# Mutating a nanobody against a DUF6455 protein

The starting design was a nanobody modelled against a DUF6455 domain-containing protein from Paracoccaceae, with its CDR loops resting on two helices and the adjoining loops.

Target sequence: MKDGNTKPIPAGDIYRHMWLTSSVAKAVGVDLGAARAEGTLAASDYSRMLTNCRNAGCDKSCALWLSQQNGPSSSAPEFCVNGALLTQLKR

Starting nanobody: QVQLQESGGGLVQPGGSLRLSCAASGSISSIDGVGWYRQPPGKQREWVATILSSGRTLYADSVKGRFAISRDNAKNTVYLQMNDLKPEDTAVYYCNAAMRKRSSWGQGTQVTVSS

Backbone model:
Amino acid sequence: MKDGNTKPIPAGDIYRHMWLTSSVAKAVGVDLGAARAEGTLAASDYSRMLTNCRNAGCDKSCALWLSQQNGPSSSAPEFCVNGALLTQLKR
Amino acid sequence: QVQLQESGGGLVQPGGSLRLSCAASGSISSIDGVGWYRQPPGKQREWVATILSSGRTLYADSVKGRFAISRDNAKNTVYLQMNDLKPEDTAVYYCNAAMRKRSSWGQGTQVTVSS
């Protein structure tokens, strides 16, 4: 590793949190993949969402919440660190 | 902690223009996006436009081509330029800063479009 900072990555697994973030978004009606493809969500915006999610320590609660969804939800779960932004991304 | 203060509302004739301002103070680097919302008389609050930390902008279909959201980083202020105003644009306009886990709302500014 050529990382000049010695601190290890403290955040959760990137691929798991990519899935969690996209799944919560989809549950509330936001298609992050489409938003990225259309250019309405820049790569840096998406990276901020992933970093927020990876640092939150809520992956078990998030997975449980997702397993309980039956169709679209009106809002992200209260613990979701991206909930406020997802509200602004809903069309 | 982020505090928002809106200004720029008023009375304008149909076809006129107004520019709303939303000045932010506090932990502004934590803001993921700033949105404008409006609440017409007797109706629920509705989303109008958003500017993301990247500078990307999004608009509700009802305002595309007429409204423009922008940001002045030197003043920590987000603007909503409203052109070709119509009576149906009459509402209290609020700005909202989306942050981790929470958001902050401004106090609201009244926009009235009437002849």
């Amino acid at each position: 590793m050529k990382d000049g900072n010695t601190k290890p990555i403290p955040a959760g697994d990137i691929y798991r949190h990519m899935w969690l973030t996209s799944s919560v978004a989809k549950a509330v009606g936001v298609d992050l993949g489409a938003a990225r493809a259309e250019g309405t969500l820049a790569a840096s915006d998406y990276s901020r969402m992933l970093t927020n999610c990876r640092n939150a320590g809520c992956d078990k609660s998030c997975a449980l919440w997702l397993s309980q969804q039956n169709g679209p939800s009106s809002s992200a779960p209260e613990f979701c660190v991206n909930g406020a932004l997802l509200t602004q991304l809903k069309r | 902690q982020v505090q928002l203060q809106e200004s720029g509302g008023g009375l304008v004739q149909p076809g006129g223009s107004l520019r709303l301002s939303c000045a932010a103070s506090g932990s502004i680097s934590s803001i993921d996006g700033v949105g404008w919302y409006r609440q017409p008389p007797g109706k629920q609050r509705e989303w109008v436009a958003t500017i993301l930390s990247s500078g990307r902008t999004l608009y509700a279909d009802s305002v595309k081509g007429r409204f423009a959201i922008s940001r002045d980083n030197a003043k920590n202020t987000v603007y909503l330029q409203m052109n070709d105003l119509k009576p149906e644009d009459t509402a209290v306009y609020y700005c909202n800063a989306a942050m981790r886990k929470r958001s902050s709302w401004g106090q609201g500014t009244q926009v009235t479009v009437s002849s």

CDR1 met the target's helical Arg48, and CDR2 lay over Asp45 and the Gly39–Ala42 loop. CDR3 reached Asn52, Val81 and the other helix, which carries Ala84, Leu85 and Gln88.

All structures and binding effects described here were computed, and none was measured. Numbering is sequential along each chain and follows no antibody scheme. Each round mutated the baseline, the best design up to that point.

## Round 1: Gly35 to Thr, Thr50 to Ile

This pair scored far below the starting design. The binder's Gly35 had grazed the target's Gln88 and Thr50 had rested against it, but the variant could not be placed reliably. Added bulk may have crowded the glutamine, though neither mutation was tested alone.

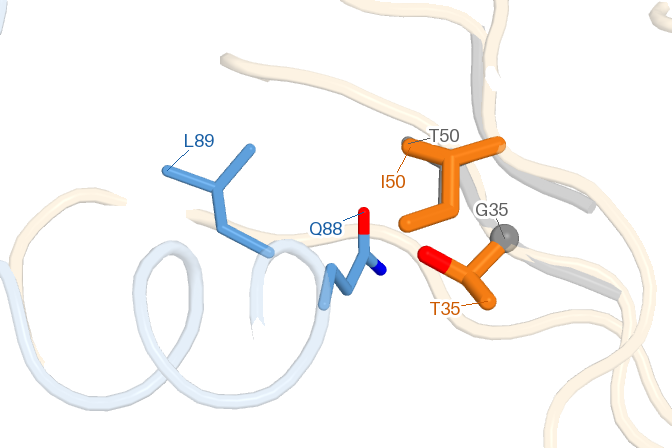
Gly35 to Thr and Thr50 to Ile overlaid on the baseline pose near Gln88 and Leu89, with old side chains gray, new ones orange and target residues blue. Throughout, dashed lines are the polar contacts of just the one model drawn; the text goes by what most predictions agree on, which may be fewer bonds.

## Round 2: Leu52 to Ser

Predicted affinity was much lower. Leu52 in CDR2 had nestled against the target's Leu41, Asp45 and Leu89, and with serine no dependable binding mode emerged. A small polar side chain probably left the two target leucines without their hydrophobic partner.

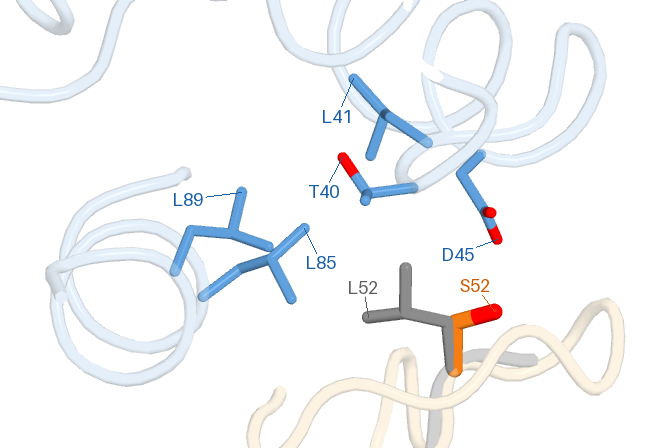
Leu52 to Ser overlaid on the baseline pose, beside the target's Leu41, Asp45 and Leu89.

## Round 3: Asp32 to Glu, Leu52 to Asn

The combination was predicted to be strongly deleterious, and its placement was uncertain. Asp32 in CDR1 had formed a salt bridge with the target's Arg48 and touched Leu85. Glutamate keeps the charge but reaches farther, while asparagine brings a polar amide to Leu52's hydrophobic patch. Either could have been responsible.

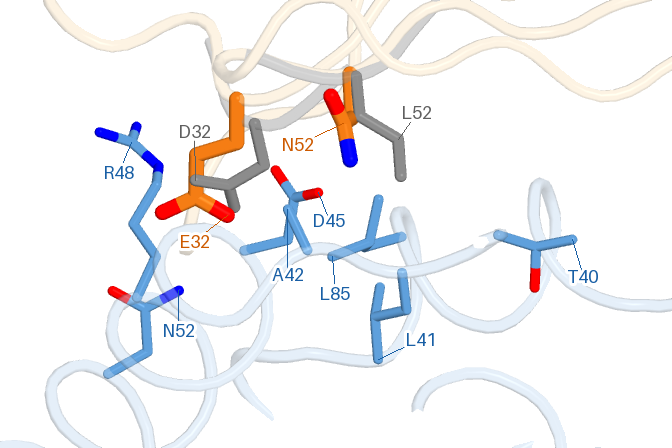
Asp32 to Glu and Leu52 to Asn overlaid on the baseline pose, near the target's Leu41, Arg48 and Leu85.

## Round 4: Gly35 to Asn, Leu58 to Gln

The predicted effect was sharply negative, with no trustworthy pose. The binder's Gly35 and Leu58 had only brushed the target's Gln88 and Thr40, respectively, so lost contacts explain little. As in round 1, there may have been no room for a side chain at position 35.

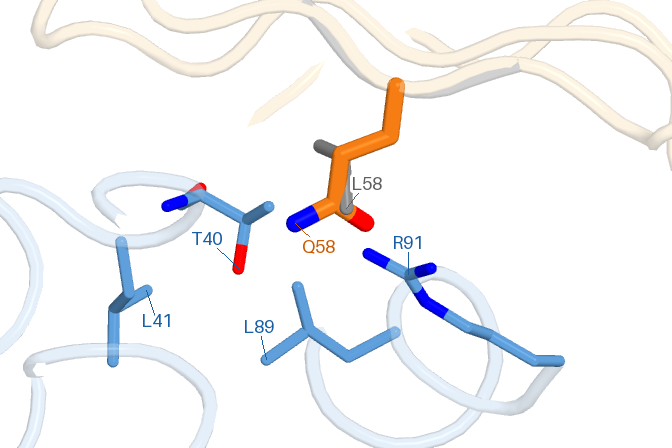
Leu58 to Gln overlaid on the baseline pose, near the target's Thr40 and Leu41.

## Round 5: Asn96 to Gly

This mutation was predicted to be very harmful. Asn96 in CDR3 had hydrogen-bonded to the target's Gln88, and the variant found no convincing position. Glycine removes the amide and frees the backbone, which may have both released Gln88 and loosened the loop.

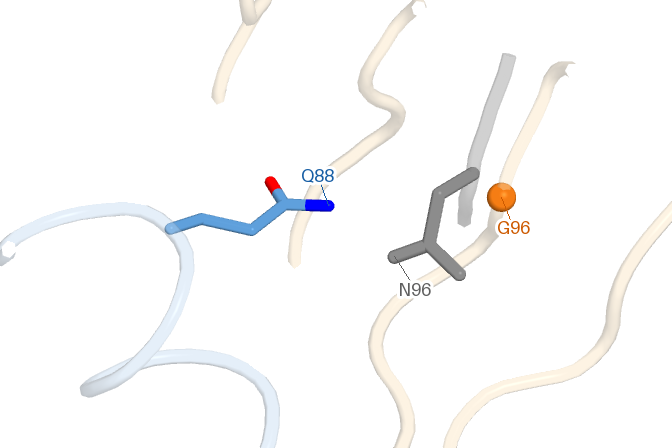
Asn96 to Gly beside the target's Gln88.

## Round 6: Arg100 to Lys, Arg102 to Lys, Ser103 to Leu

These CDR3 mutations scored above the starting design and became the baseline. Ser103 had hardly reached the target's Ala84, whereas leucine lay against Ala84, Thr87 and Gln88, plausibly covering the helix with nonpolar surface. Arg100 had leaned on Asn52, while Lys100 made a backbone-to-backbone hydrogen bond with Ala84. Position 102 remained peripheral.

Elsewhere, the binder's Gly33 gained a backbone hydrogen bond to Gln88, and Trp47 met Arg91. Thr50 lost contact with Gln88, and the backbone bonds from Asn96 to Gln88 and Lys101 to Val81 disappeared. No single mutation could be credited.

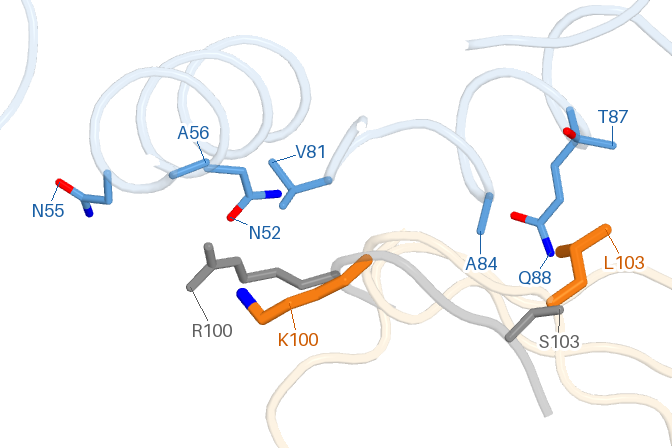
Arg100 to Lys and Ser103 to Leu, with the target's Asn52, Ala84, Thr87 and Gln88.

## Round 7: Thr50 to Ile, Leu52 to Arg, Arg56 to Lys

Predicted affinity was far lower, and the complex could not be modelled with confidence. In CDR2, Thr50 had lacked a steady contact, Leu52 had covered the target's Leu41 and Asp45, and Arg56 had hydrogen-bonded to the Gly39 backbone. A charge in Leu52's largely nonpolar site is a plausible, though unisolated, cause.

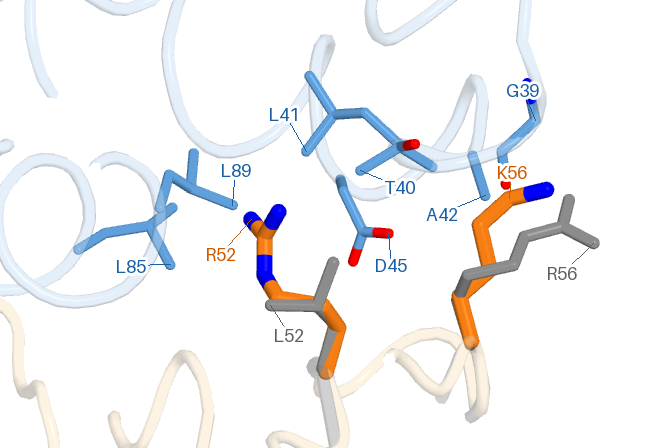
Leu52 to Arg and Arg56 to Lys overlaid on the baseline pose, near the target's Gly39, Leu41 and Asp45.

## Round 8: Arg56 to Val

Valine was predicted to be beneficial and was carried forward. The binder gave up its hydrogen bond to the target's Gly39 backbone and settled against Thr40 instead. A compact side chain may have fitted this loop well enough to offset the lost bond.

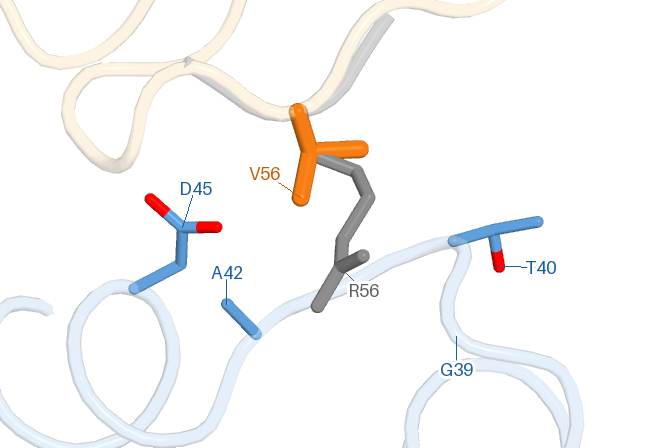
Arg56 to Val beside the target's Gly39 and Thr40.

## Round 9: Ser53 to Thr

The predicted effect was neutral, so the baseline kept serine. Ser53 in CDR2 had rested on the target's Arg48, while threonine only skimmed Arg48 and Asp45. The binder's Ser29 gained a backbone hydrogen bond to Arg48, Leu52 reached Leu89 and Lys101 touched Val81, but Ala98 left Gln88. These shifts apparently balanced out.

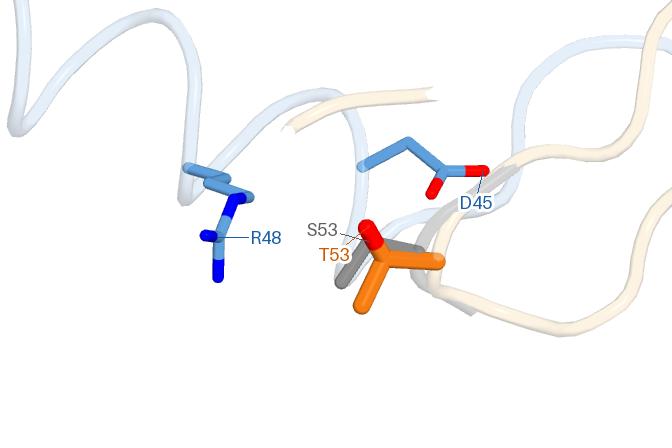
Ser53 to Thr beside the target's Asp45 and Arg48.

## Round 10: Lys100 to Arg, Leu103 to Ser

This double reversion scored far below the baseline. Arg100 kept the target's Asn52 but lost Val81 and the backbone bond with Ala84, and Ser103 gave up leucine's coverage of the helix. The binder's Gly33 also lost its bond to Gln88, although some starting contacts returned. Since Lys102 remained, round 6's gain probably came from position 100, position 103 or both.

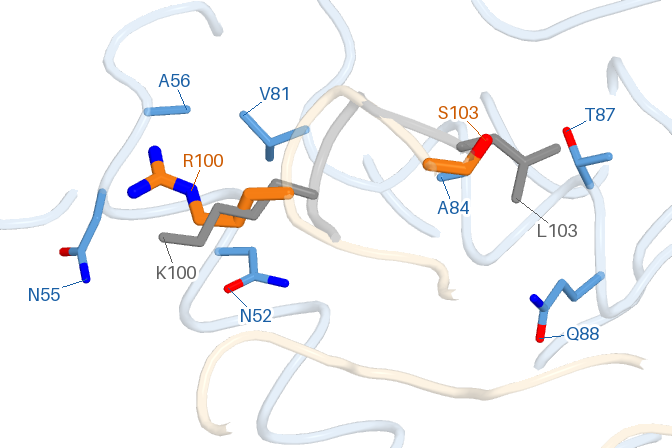
Lys100 to Arg and Leu103 to Ser, with the target's Asn52, Val81, Ala84 and Gln88.

## Round 11: Leu52 to Val, Ser53 to Arg, Ser54 to Thr

Together these were predicted to be highly deleterious, leaving the pose unresolved. In CDR2, valine shortened Leu52's reach toward the target's Leu41, and arginine put positive charge beside Arg48. Threonine added a methyl where Ser54 had hydrogen-bonded to Asp45. Any of these could have upset the fit.

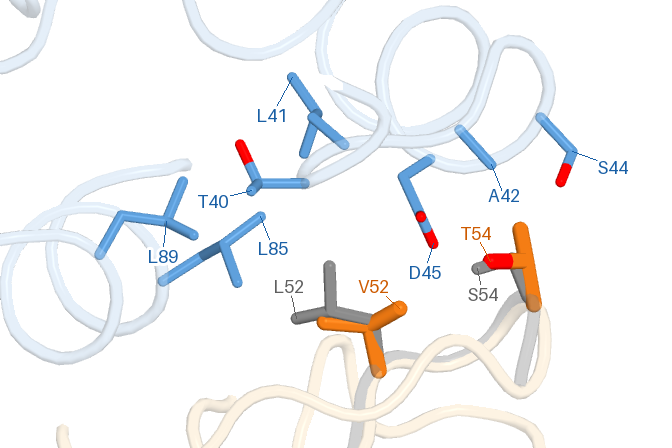
Leu52 to Val and Ser54 to Thr overlaid on the baseline pose, near the target's Leu41 and Asp45.

## Round 12: Ser30 to Tyr

Tyrosine was predicted to be harmless but no better, and was not kept. Ser30 in CDR1 had made glancing contact with the target's Arg48, and the ring lay more fully against it. Aromatic rings often pair well with arginine, but here the extra contact brought no evident gain.

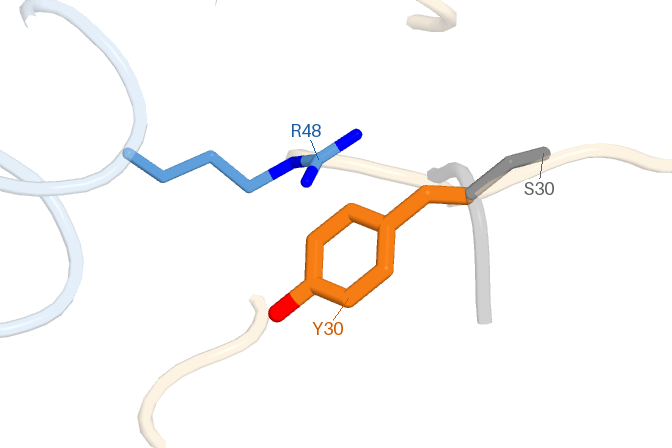
Ser30 to Tyr beside the target's Arg48.

## Round 13: Lys100 to Val

With valine, predicted affinity was much lower. This CDR3 position still touched the target's Asn52 and Val81, but its backbone bond with Ala84 vanished, while the binder's Lys101 regained its backbone bond with Val81. Arg100 had also lacked the Ala84 bond, suggesting that lysine supported a loop shape that neither alternative did.

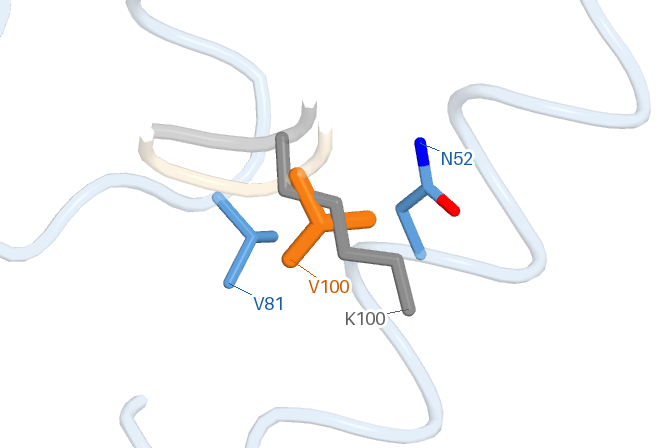
Lys100 to Val beside the target's Asn52 and Val81.

## Round 14: Ser54 to Asn

The variant scored well below the baseline, by a large margin. Ser54 in CDR2 had held the target's Asp45 through both backbone and side chain, and no credible pose survived its replacement. Asparagine can also donate hydrogen bonds, so size and geometry were the likelier problem.

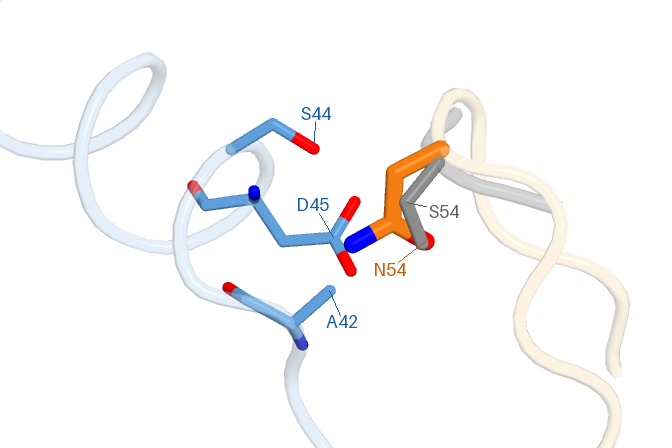
Ser54 to Asn overlaid on the baseline pose, near the target's Ser44 and Asp45.

## Round 15: Ser53 to Thr, Val56 to Arg

This pair was predicted to be helpful and became the baseline. Arg56 traded valine's contact with the target's Thr40 for a hydrogen bond to the Gly39 backbone and contact with Ala42. Thr53 again only skimmed Asp45 and Arg48. The binder's Thr50 gained a hydrogen bond to the Gln88 backbone, Ser29 bonded to Arg48 and Leu52 reached Leu89, while Ala98 left Gln88.

Thr53 alone had been neutral, and valine had outscored arginine alongside Ser53. The two positions therefore appeared coupled, perhaps through the way CDR2 was seated.

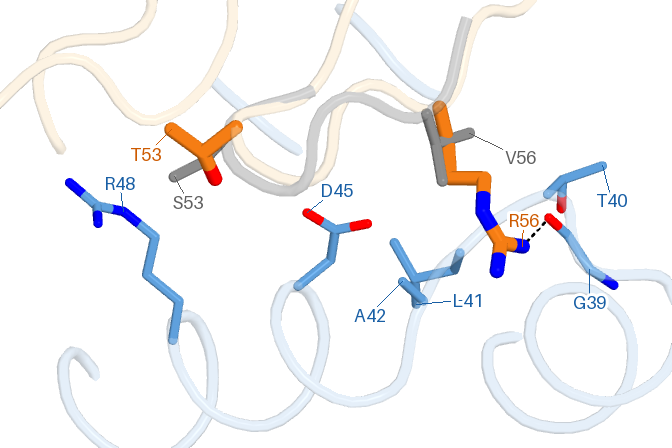
Ser53 to Thr and Val56 to Arg, with the target's Gly39, Ala42, Asp45 and Arg48.

## Round 16: Asp32 to Gly

The predicted effect was strongly negative, and the binder's position became unclear. Asp32 had combined a salt bridge to the target's Arg48, a hydrogen bond to Asn52 and contact with Leu85. Without that side chain, CDR1 probably lost its anchor between the helices.

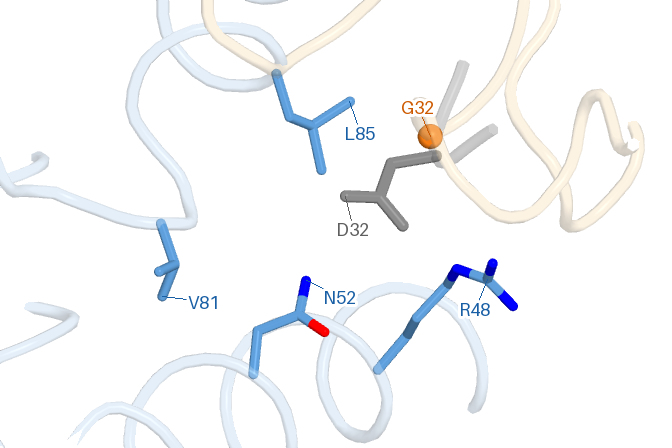
Asp32 to Gly overlaid on the baseline pose, near the target's Arg48, Asn52 and Leu85.

## Round 17: Arg56 to Trp

Tryptophan scored far below the baseline and gave no well-defined complex. The binder's Arg56 had bonded to the target's Gly39 backbone and lain against Ala42. Because valine had worked without that bond, the rigid, bulky ring seems the likelier cause.

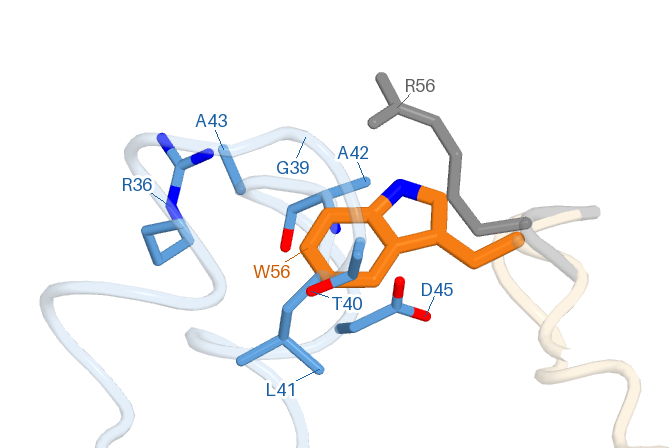
Arg56 to Trp overlaid on the baseline pose, near the target's Gly39 and Ala42.

## The resulting design

The best design came from round 15. It scored far above the start and had a confidently predicted interface. Its net mutations were Ser53 to Thr, Arg100 to Lys, Arg102 to Lys and Ser103 to Leu.

Final nanobody: QVQLQESGGGLVQPGGSLRLSCAASGSISSIDGVGWYRQPPGKQREWVATILTSGRTLYADSVKGRFAISRDNAKNTVYLQMNDLKPEDTAVYYCNAAMKKKLSWGQGTQVTVSS

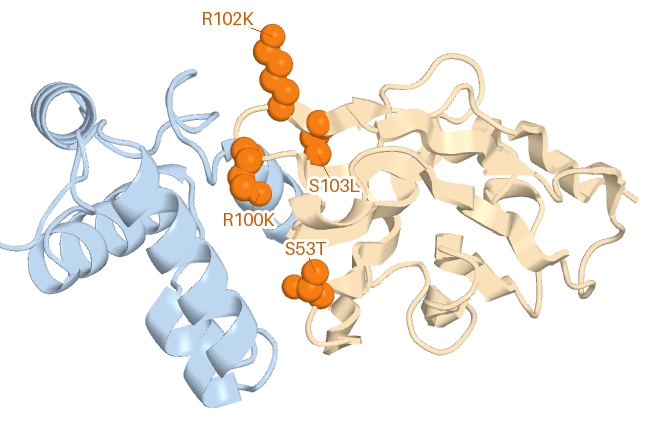
The final complex, with the target pale blue, the binder pale orange and side chains that differ from the start as orange spheres.

## What this target wants

The predictions favored short polar partners for the target's helical residues: Asp32 for Arg48 and Asn52, Ser54 for Asp45, and Asn96 for Gln88. They favored leucine at binder position 52, against Leu41 and Leu89. In CDR3, the preferred pairing was Lys100, backbone-bonded to Ala84 despite lying near the like-charged Arg48, with hydrophobic Leu103 across Ala84, Thr87 and Gln88. Beside the Gly39 loop, Arg56 did best with Thr53, while valine was preferred with Ser53.

The predictions argued against glycine at positions 32 and 96, serine at 52, asparagine at 54, tryptophan at 56 and valine at 100. Side chains at 35, isoleucine at 50 and other replacements of Leu52 also looked unfavorable, though only in combinations that left each one's share uncertain.